The target is the septum site-determining protein MinC from Clostridia.

Target sequence: MPHYQETVLLCKNVRSGQKLACRGNIVILGDVNPGAEVVAGGNIVVMGCLRGMAHAGALGDQNAVISAYRLSPTQLRIADHITRPPDNEVVTAKNPELARIREDKVVIEKLKI

Starting nanobody (VHH), numbered sequentially along the chain: EVQLVESGGGLVQPGGSLRLSCAASGFTFSDYYMSWVRQAPGKGLEWIGRIILEPLVNYNPSLKSLVTISRDNSKNTLYLQMNSLRAEDTATYYCARVSRDTTALDYWGQGTTVTVSS

Modelled complex:
Amino acid sequence: MPHYQETVLLCKNVRSGQKLACRGNIVILGDVNPGAEVVAGGNIVVMGCLRGMAHAGALGDQNAVISAYRLSPTQLRIADHITRPPDNEVVTAKNPELARIREDKVVIEKLKI
Amino acid sequence: EVQLVESGGGLVQPGGSLRLSCAASGFTFSDYYMSWVRQAPGKGLEWIGRIILEPLVNYNPSLKSLVTISRDNSKNTLYLQMNSLRAEDTATYYCARVSRDTTALDYWGQGTTVTVSS
């Protein structure tokens, strides 16, 4: 097993109709807009608003995570597990969030640093 | 209407190679993950793999060294390349579309039969 996975760094927004894919991790310094799709074999980190579709662990990695400054996606998928968080989520704290698999379900957690 | 039509099956000798095609119509092909599944005579379904977006292909580990899945979105066609074929690879091979809302295979082709025999 390599000690290091390739990571694609994108310093732009992913616009509606755009699809981004890679085997490793994806880090986006920007927003993922509705109608955009981001698919990674590894983890996905969005330093902005994730409002589109994100699919982490797409090659079967159940330990993959999806994190965003604002996590308001149309769909999240980790490996073969799918969830659809509410679009109109009440924001009571301005913390980044992380999605991961817990007990056969995709769970959203606040990411504390 | 969604249609998937497999082709390229037939008789092949052990050790041979074969490429199957699946022509897709009735939907925006490039928006969907696609899968290959096979069924040997008298046996259950065996999942071969799923192509997501190039370069992402998820394979059944027991078949990974024997098969290559690819797609050509400009031709609305899914491919299965099989090499070093053996008698146990005799089966009906199905092309299937992965639902965007589930992990299920929501539309299936009629299948194409591959027979590996001397």
């Amino acid at each position: 097993m390599p000690h290091y996975q390739e990571t694609v760094l994108l310093c732009k927004n992913v616009r509606s109709g755009q699809k981004l894919a890679c085997r490793g991790n994806i880090v986006i310094l920007g927003d993922v807009n509705p109608g955009a799709e981001v698919v990674a074999g590894g983890n996905i980190v969005v330093m902005g608003c994730l409002r589109g579709m994100a699919h982490a662990g797409a090659l079967g990695d159940q330990n993959a995570v999806i994190s965003a400054y604002r996590l308001s996606p149309t769909q999240l998928r980790i490996a073969d597990h799918i969830t659809r968080p509410p679009d109109n989520e009440v924001v009571t704290a301005k913390n980044p969030e992380l999605a991961r698999i817990r007990e056969d379900k995709v769970v959203i957690e606040k990411l504390k640093i | 209407e969604v249609q998937l039509v497999e082709s390229g099956g037939g008789l092949v000798q052990p050790g041979g190679s074969l490429r199957l095609s699946c022509a897709a119509s009735g939907f925006t092909f490039s928006d969907y993950y696609m899968s290959w599944v096979r069924q040997a005579p008298g046996k259950g379904l065996e999942w071969i793999g799923r192509i997501i977006l190039e370069p992402l292909v998820n394979y059944n580990p027991s078949l990974k060294s024997l098969v290559t899945i690819s797609r050509d979105n400009s031709k609305n066609t899914l491919y299965l390349q099989m090499n070093s074929l053996r008698a146990e690879d005799t089966a009906t091979y199905y092309c299937a579309r992965v639902s965007r809302d589930t992990t299920a295979l929501d539309y299936w082709g009629q299948g194409t039969t591959v027979t590996v025999s001397s």

All structures and outcomes described here are computed, and none has been measured.

The binder substitution p.Tyr33Phe makes predicted binding much weaker than in the starting design. Tyr33, in CDR1, rests against the target's His55 and hydrogen-bonds to it. Phenylalanine keeps the ring but lacks the hydroxyl, and the variant cannot be placed on the target with confidence. So large an effect from so small a change suggests that the hydroxyl's hydrogen bond helps anchor the binder.

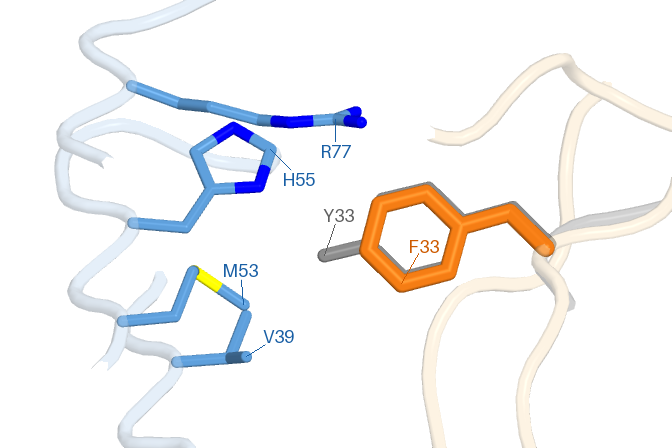
Close-up of p.Tyr33Phe, with the old side chain in gray, the new one in orange and target residues Val39, Met53, His55 and Arg77 in blue. Only one of the repeated predictions is pictured each time, with dashes for its possible hydrogen bonds; the text counts only contacts that most of the models share.

The modelled interface after p.Leu56Phe is less stable than that of the starting design, which remains the running best. Leu56, in CDR2, nestles among the target's Cys22, Arg23, Val39 and Leu59. No reliable pose emerges with phenylalanine. It is also hydrophobic, so the likely difficulty is fitting a larger, flat ring into this site.

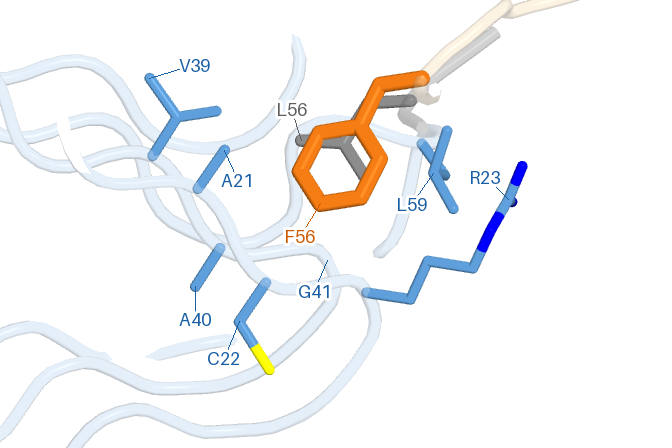
The p.Leu56Phe site, with target residues including Cys22, Arg23, Val39 and Leu59.

Introduced into CDR2, p.Asn58Arg leaves predicted affinity about the same. Asn58 hydrogen-bonds to the target backbone at Ala58 and Leu59 and leans on Leu59. Arginine instead lies along the target's Leu59 and Gly60 and forms a salt bridge with Asp80, while binder Arg50 loses its bond to the Ala58 backbone. The gains and losses appear to cancel, and asparagine stays.

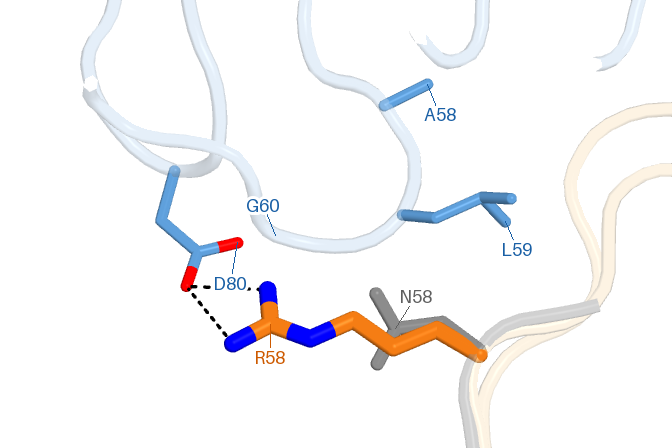
The substitution p.Asn58Arg beside target residues Ala58, Leu59, Gly60 and Asp80.

For p.Asn58Lys, the computed effect on binding is essentially null. Lysine keeps contact with the target's Leu59 and pairs with Asp80, but the hydrogen bonds from binder Asn58 and Arg50 to the target backbone again disappear. A positive charge here seems only to exchange one polar interaction for another, and the running best is unchanged.

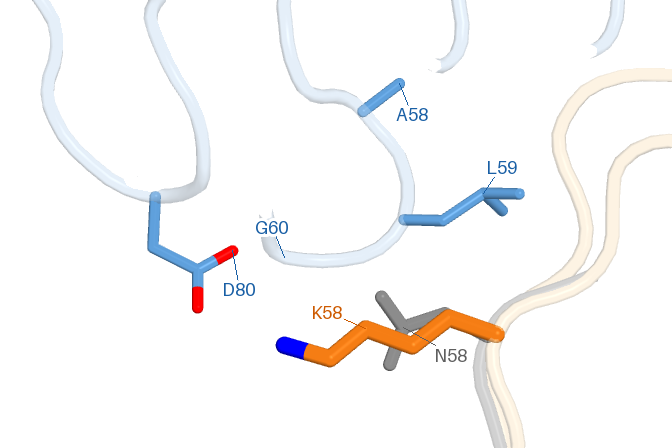
The substitution p.Asn58Lys beside target residues Ala58, Leu59, Gly60 and Asp80.

The p.Tyr33Thr variant is expected to bind worse than the running best. Threonine has a hydroxyl but is probably too short to reach the target's His55 as tyrosine does, and it makes no lasting contact. Binder Arg50 and Asn58 also lose their bonds to the target backbone at Ala58 and Leu59, respectively. The contacts do not explain why threonine costs less than phenylalanine.

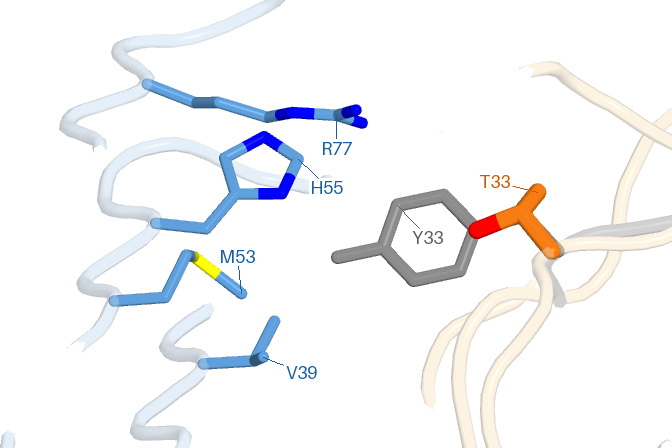
Close-up of p.Tyr33Thr with the target's Val39, Met53, His55 and Arg77.

The substitution p.Leu56Lys makes predicted binding far weaker, and no dependable complex is obtained. Leucine's partners on the target include the nonpolar Val39 and Leu59 as well as Arg23. In the same place, lysine would presumably have to bury its charge in a greasy patch, close to another positive side chain.

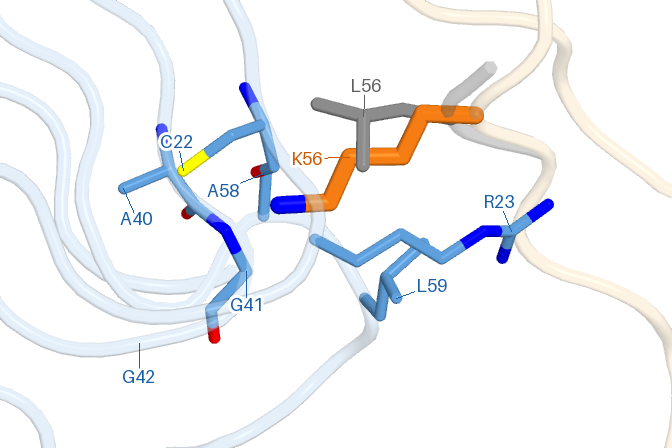
The p.Leu56Lys variant laid onto the earlier design's pose, with target residues including Cys22, Arg23, Ala58 and Leu59.

After p.Arg100Glu, the interface is predicted to be much less stable. Arg100, in CDR3, forms a salt bridge with the target's Glu37 and uses its backbone to hydrogen-bond to Gln75. The glutamate variant has no convincing placement on the target. The simplest reading is that reversing the charge turns attraction to Glu37 into repulsion.

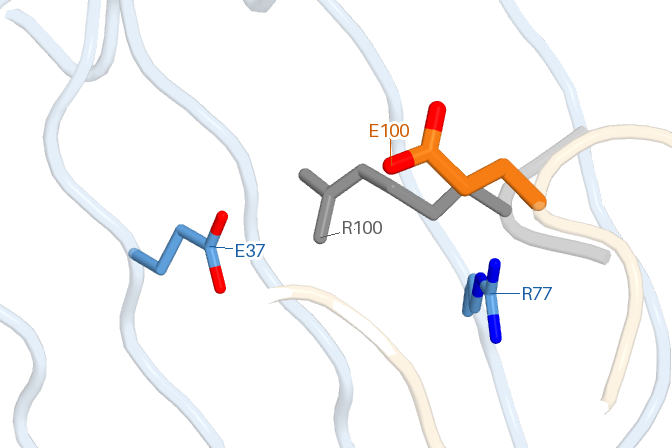
Close-up of p.Arg100Glu with the target's Glu37 and Arg77.

Placed in CDR3, p.Ala104Gly gives a computed affinity that is roughly conserved. Neither residue touches the target consistently, which may be why the methyl group is dispensable. Binder Asn58 loses its hydrogen bond to the backbone of target Leu59 at no evident cost. Alanine is retained.

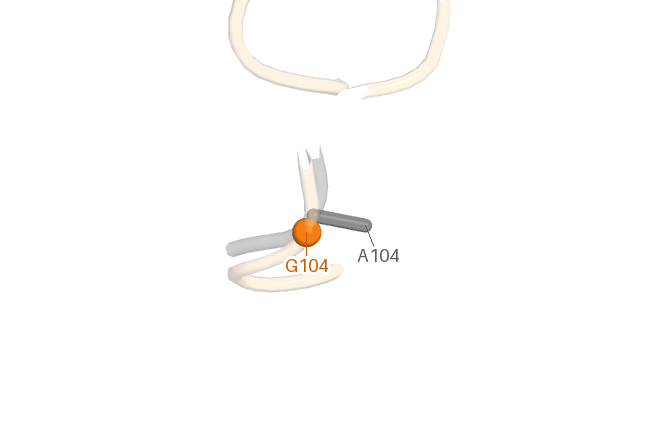
The p.Ala104Gly site, with no target residue near enough to be drawn.

The predicted effect of p.Thr103Leu on binding is favorable, and this variant becomes the running best. At this CDR3 position threonine contacts only the target's Asp80, whereas leucine also reaches Arg77 and Ile82. The longer nonpolar side chain plausibly suits Ile82 and the aliphatic stem of Arg77. Elsewhere, binder Tyr33 gains a hydrogen bond to target Arg77, while binder Asn58 loses its bond to the Leu59 backbone.

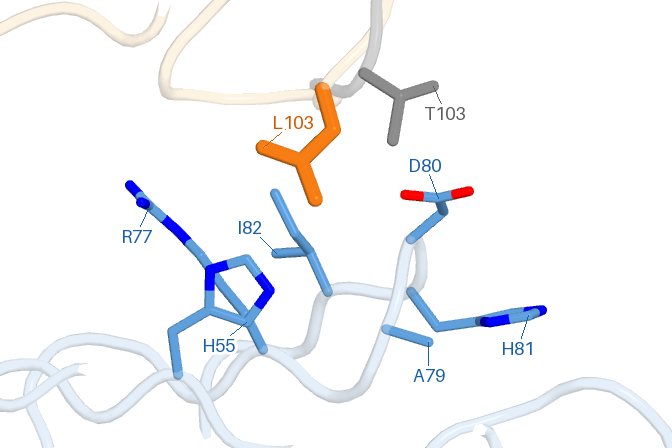
The substitution p.Thr103Leu among target residues including His55, Arg77, Asp80 and Ile82.

The p.Asn58Gln variant, built on p.Thr103Leu, is expected to bind better and is carried forward. In this background Asn58 merely rests against the target's Leu59. Glutamine keeps that contact and hydrogen-bonds to the Leu59 backbone, probably because an extra methylene brings its amide within reach. A salt bridge between binder Asp101 and target Arg84 also forms and may contribute.

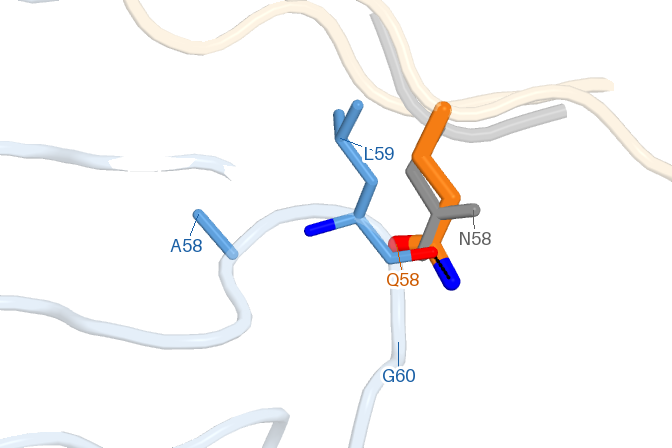
Close-up of p.Asn58Gln with the target's Ala58, Leu59 and Gly60.

The substitution p.Ser30Gln makes no appreciable difference to predicted binding and is not kept. This CDR1 position hydrogen-bonds to the target's Lys19 through its own backbone, both before and after the change. That bond needs no particular side chain, and the longer glutamine finds no additional partner.

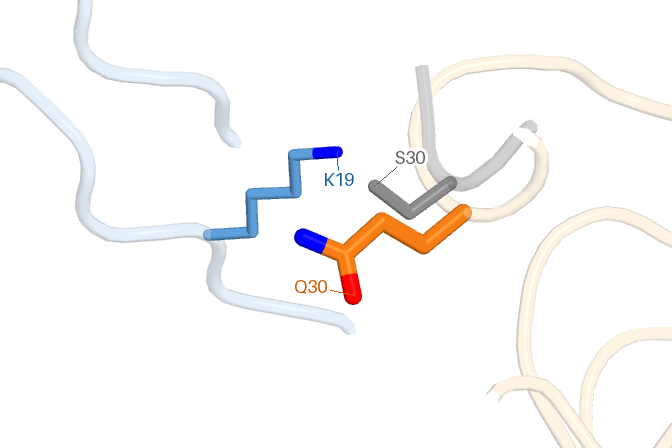
The p.Ser30Gln site next to target Lys19.

With p.Tyr33Asp, the modelled interface is far less stable. In the running best, Tyr33 lies against the target's His55 and hydrogen-bonds to both His55 and Arg77. Aspartate holds no persistent contact, and the binder also loses the Ser30 bond to target Lys19 and the Arg50 salt bridge to target Asp80. A short acid apparently cannot replace a hydroxyl held out on a ring, even with a positive residue nearby.

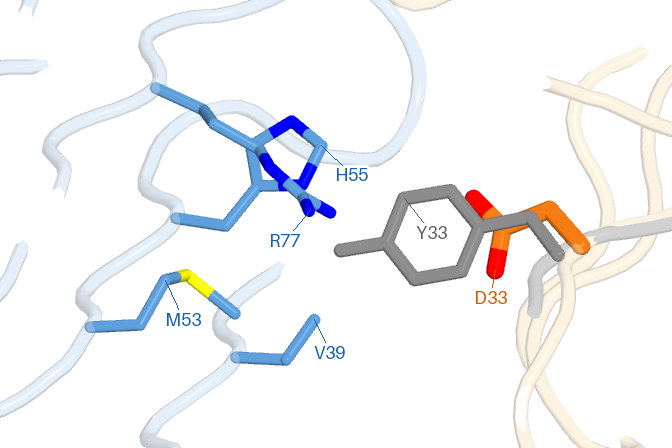
Close-up of p.Tyr33Asp with the target's Val39, Met53, His55 and Arg77.

Introduced into the running best, p.Leu103Tyr compromises predicted affinity, so leucine stays. Tyrosine still contacts the target's Asp80 and Ile82 but trades Arg77 for His55, and binder Arg50 loses its hydrogen bond to the backbone of target Ala58. The bulkier ring may disturb its neighbors in a space that leucine fills comfortably.

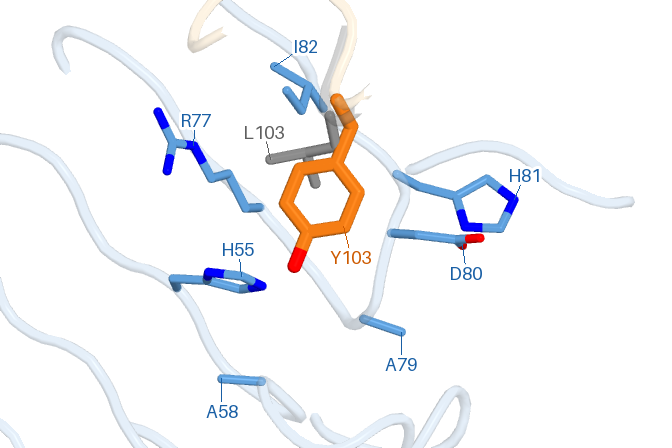
The substitution p.Leu103Tyr among target residues including His55, Arg77, Asp80 and Ile82.

The computed effect of p.Ser30Asp on binding is neutral, and serine is retained. The bond from the binder backbone to the target's Lys19 persists, but the new carboxylate forms no salt bridge with that lysine. Binder Asp101 loses its pairing with target Arg84 without a clear penalty.

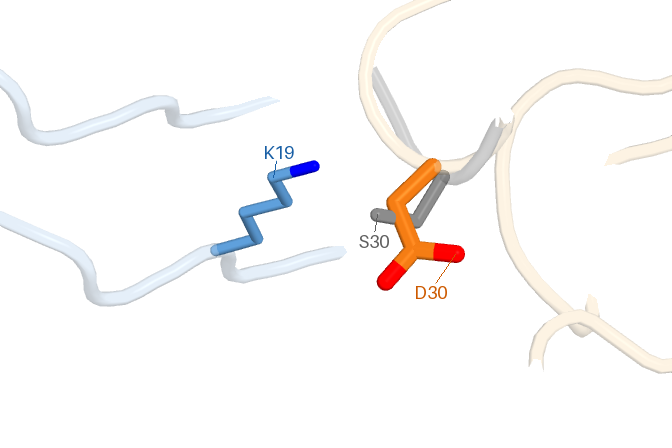
The p.Ser30Asp site next to target Lys19.

The p.Ile52Leu variant is predicted to bind the target better and becomes the running best. Ile52, in CDR2, contacts the target's Val39 and Ala58. Leucine keeps only Ala58, and the salt bridge from binder Asp101 to target Arg84 is lost, so the contacts do not account for the gain. Moving the side-chain branch away from the backbone might let the loop settle more easily, but that is conjecture.

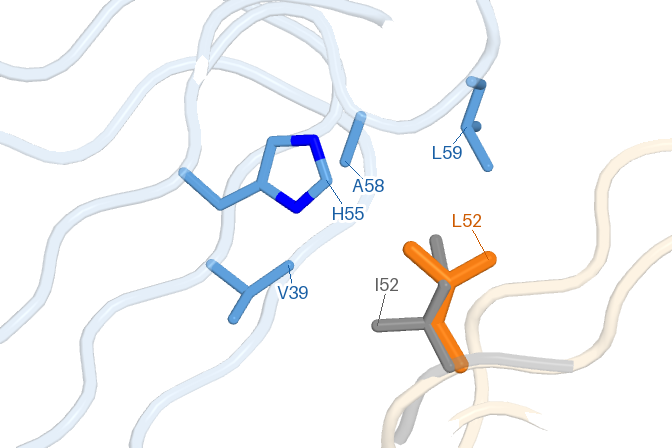
Close-up of p.Ile52Leu with the target's Val39, His55, Ala58 and Leu59.

The substitution p.Leu56Ile makes computed binding much weaker. In the running best, Leu56 fits against the target's Ala21, Cys22, Arg23 and Val39. With isoleucine the binder shifts on the target, and this side chain touches only Leu59. The two residues match in size and are similarly hydrophobic, which points to shape as the deciding property.

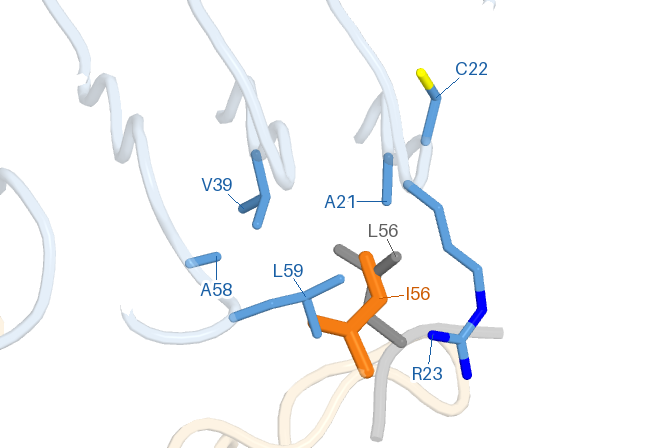
The p.Leu56Ile site, with target residues including Ala21, Cys22, Arg23, Val39 and Leu59.

The interface after p.Leu53Tyr is predicted to be more stable, and the substitution is kept. Leu53, in CDR2, lies across the target's Lys19, Ala21 and Val39, all in strands. Tyrosine gives up Ala21, keeps the other two, and both touches and hydrogen-bonds to Glu37. Its ring and hydroxyl seem well matched to a nonpolar surface with a charged edge.

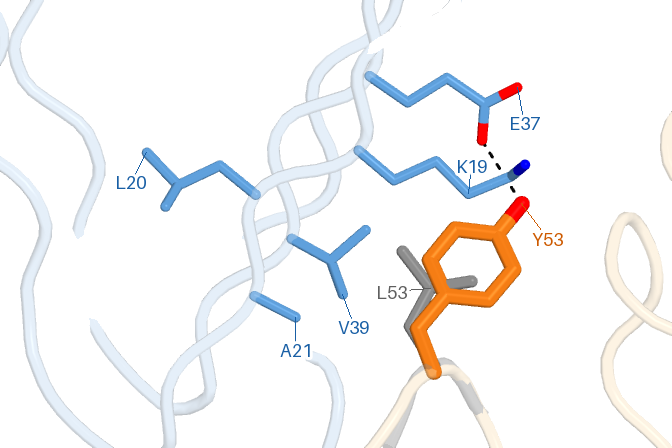
The substitution p.Leu53Tyr among target residues including Lys19, Ala21, Glu37 and Val39.

The best design overall is p.Ile52Leu/p.Leu53Tyr/p.Asn58Gln/p.Thr103Leu. It ranks far above the starting nanobody in predicted binding, and its interface is modelled with confidence.

Final sequence: EVQLVESGGGLVQPGGSLRLSCAASGFTFSDYYMSWVRQAPGKGLEWIGRILYEPLVQYNPSLKSLVTISRDNSKNTLYLQMNSLRAEDTATYYCARVSRDTLALDYWGQGTTVTVSS

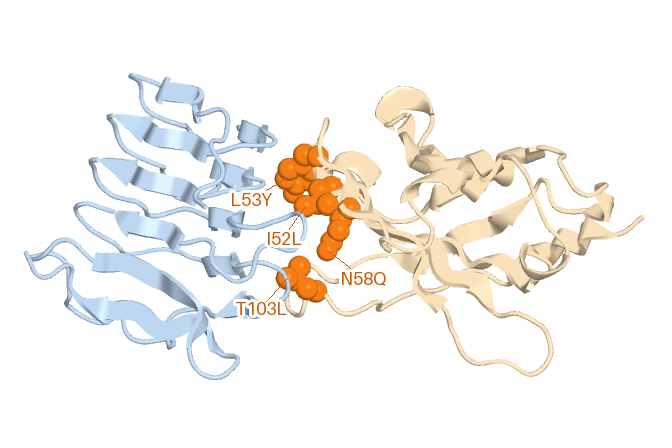
The whole final complex, with the target in pale blue, the binder in pale orange and the side chains that differ from the start as orange spheres.

Against this face of MinC, the predictions favor keeping three binder residues fixed. Tyr33 appears to need both its reach and its hydroxyl to engage the target's His55 and Arg77. Leu56 fits the patch formed by the target's Cys22, Arg23, Val39 and Leu59, where even its isomer does poorly. Arg100 supplies a positive charge for target Glu37, although it also sits near the like-charged Arg77 in the final model and has been compared only with glutamate. Salt bridges from binder Asp31 to target Lys19 and from binder Arg50 to target Asp80 appear in both the starting and final complexes, but no variant tests them directly.

Around that core, the predictions favor leucine at binder position 103 against the target's Arg77 and Asp80, tyrosine at 53 to span Val39 and Glu37, and leucine at 52 beside Ala58. At binder position 58 they favor glutamine against target Leu59, though its hydrogen bond is absent from the final model. Arginine and lysine, tried there in the starting background, bring no net gain, and the substitutions tried at positions 30 and 104 are likewise neutral. The changes they disfavor are removing the hydroxyl or shortening the side chain at 33, putting a ring, a positive charge or a beta branch at 56, reversing the charge at 100, and enlarging 103 to tyrosine.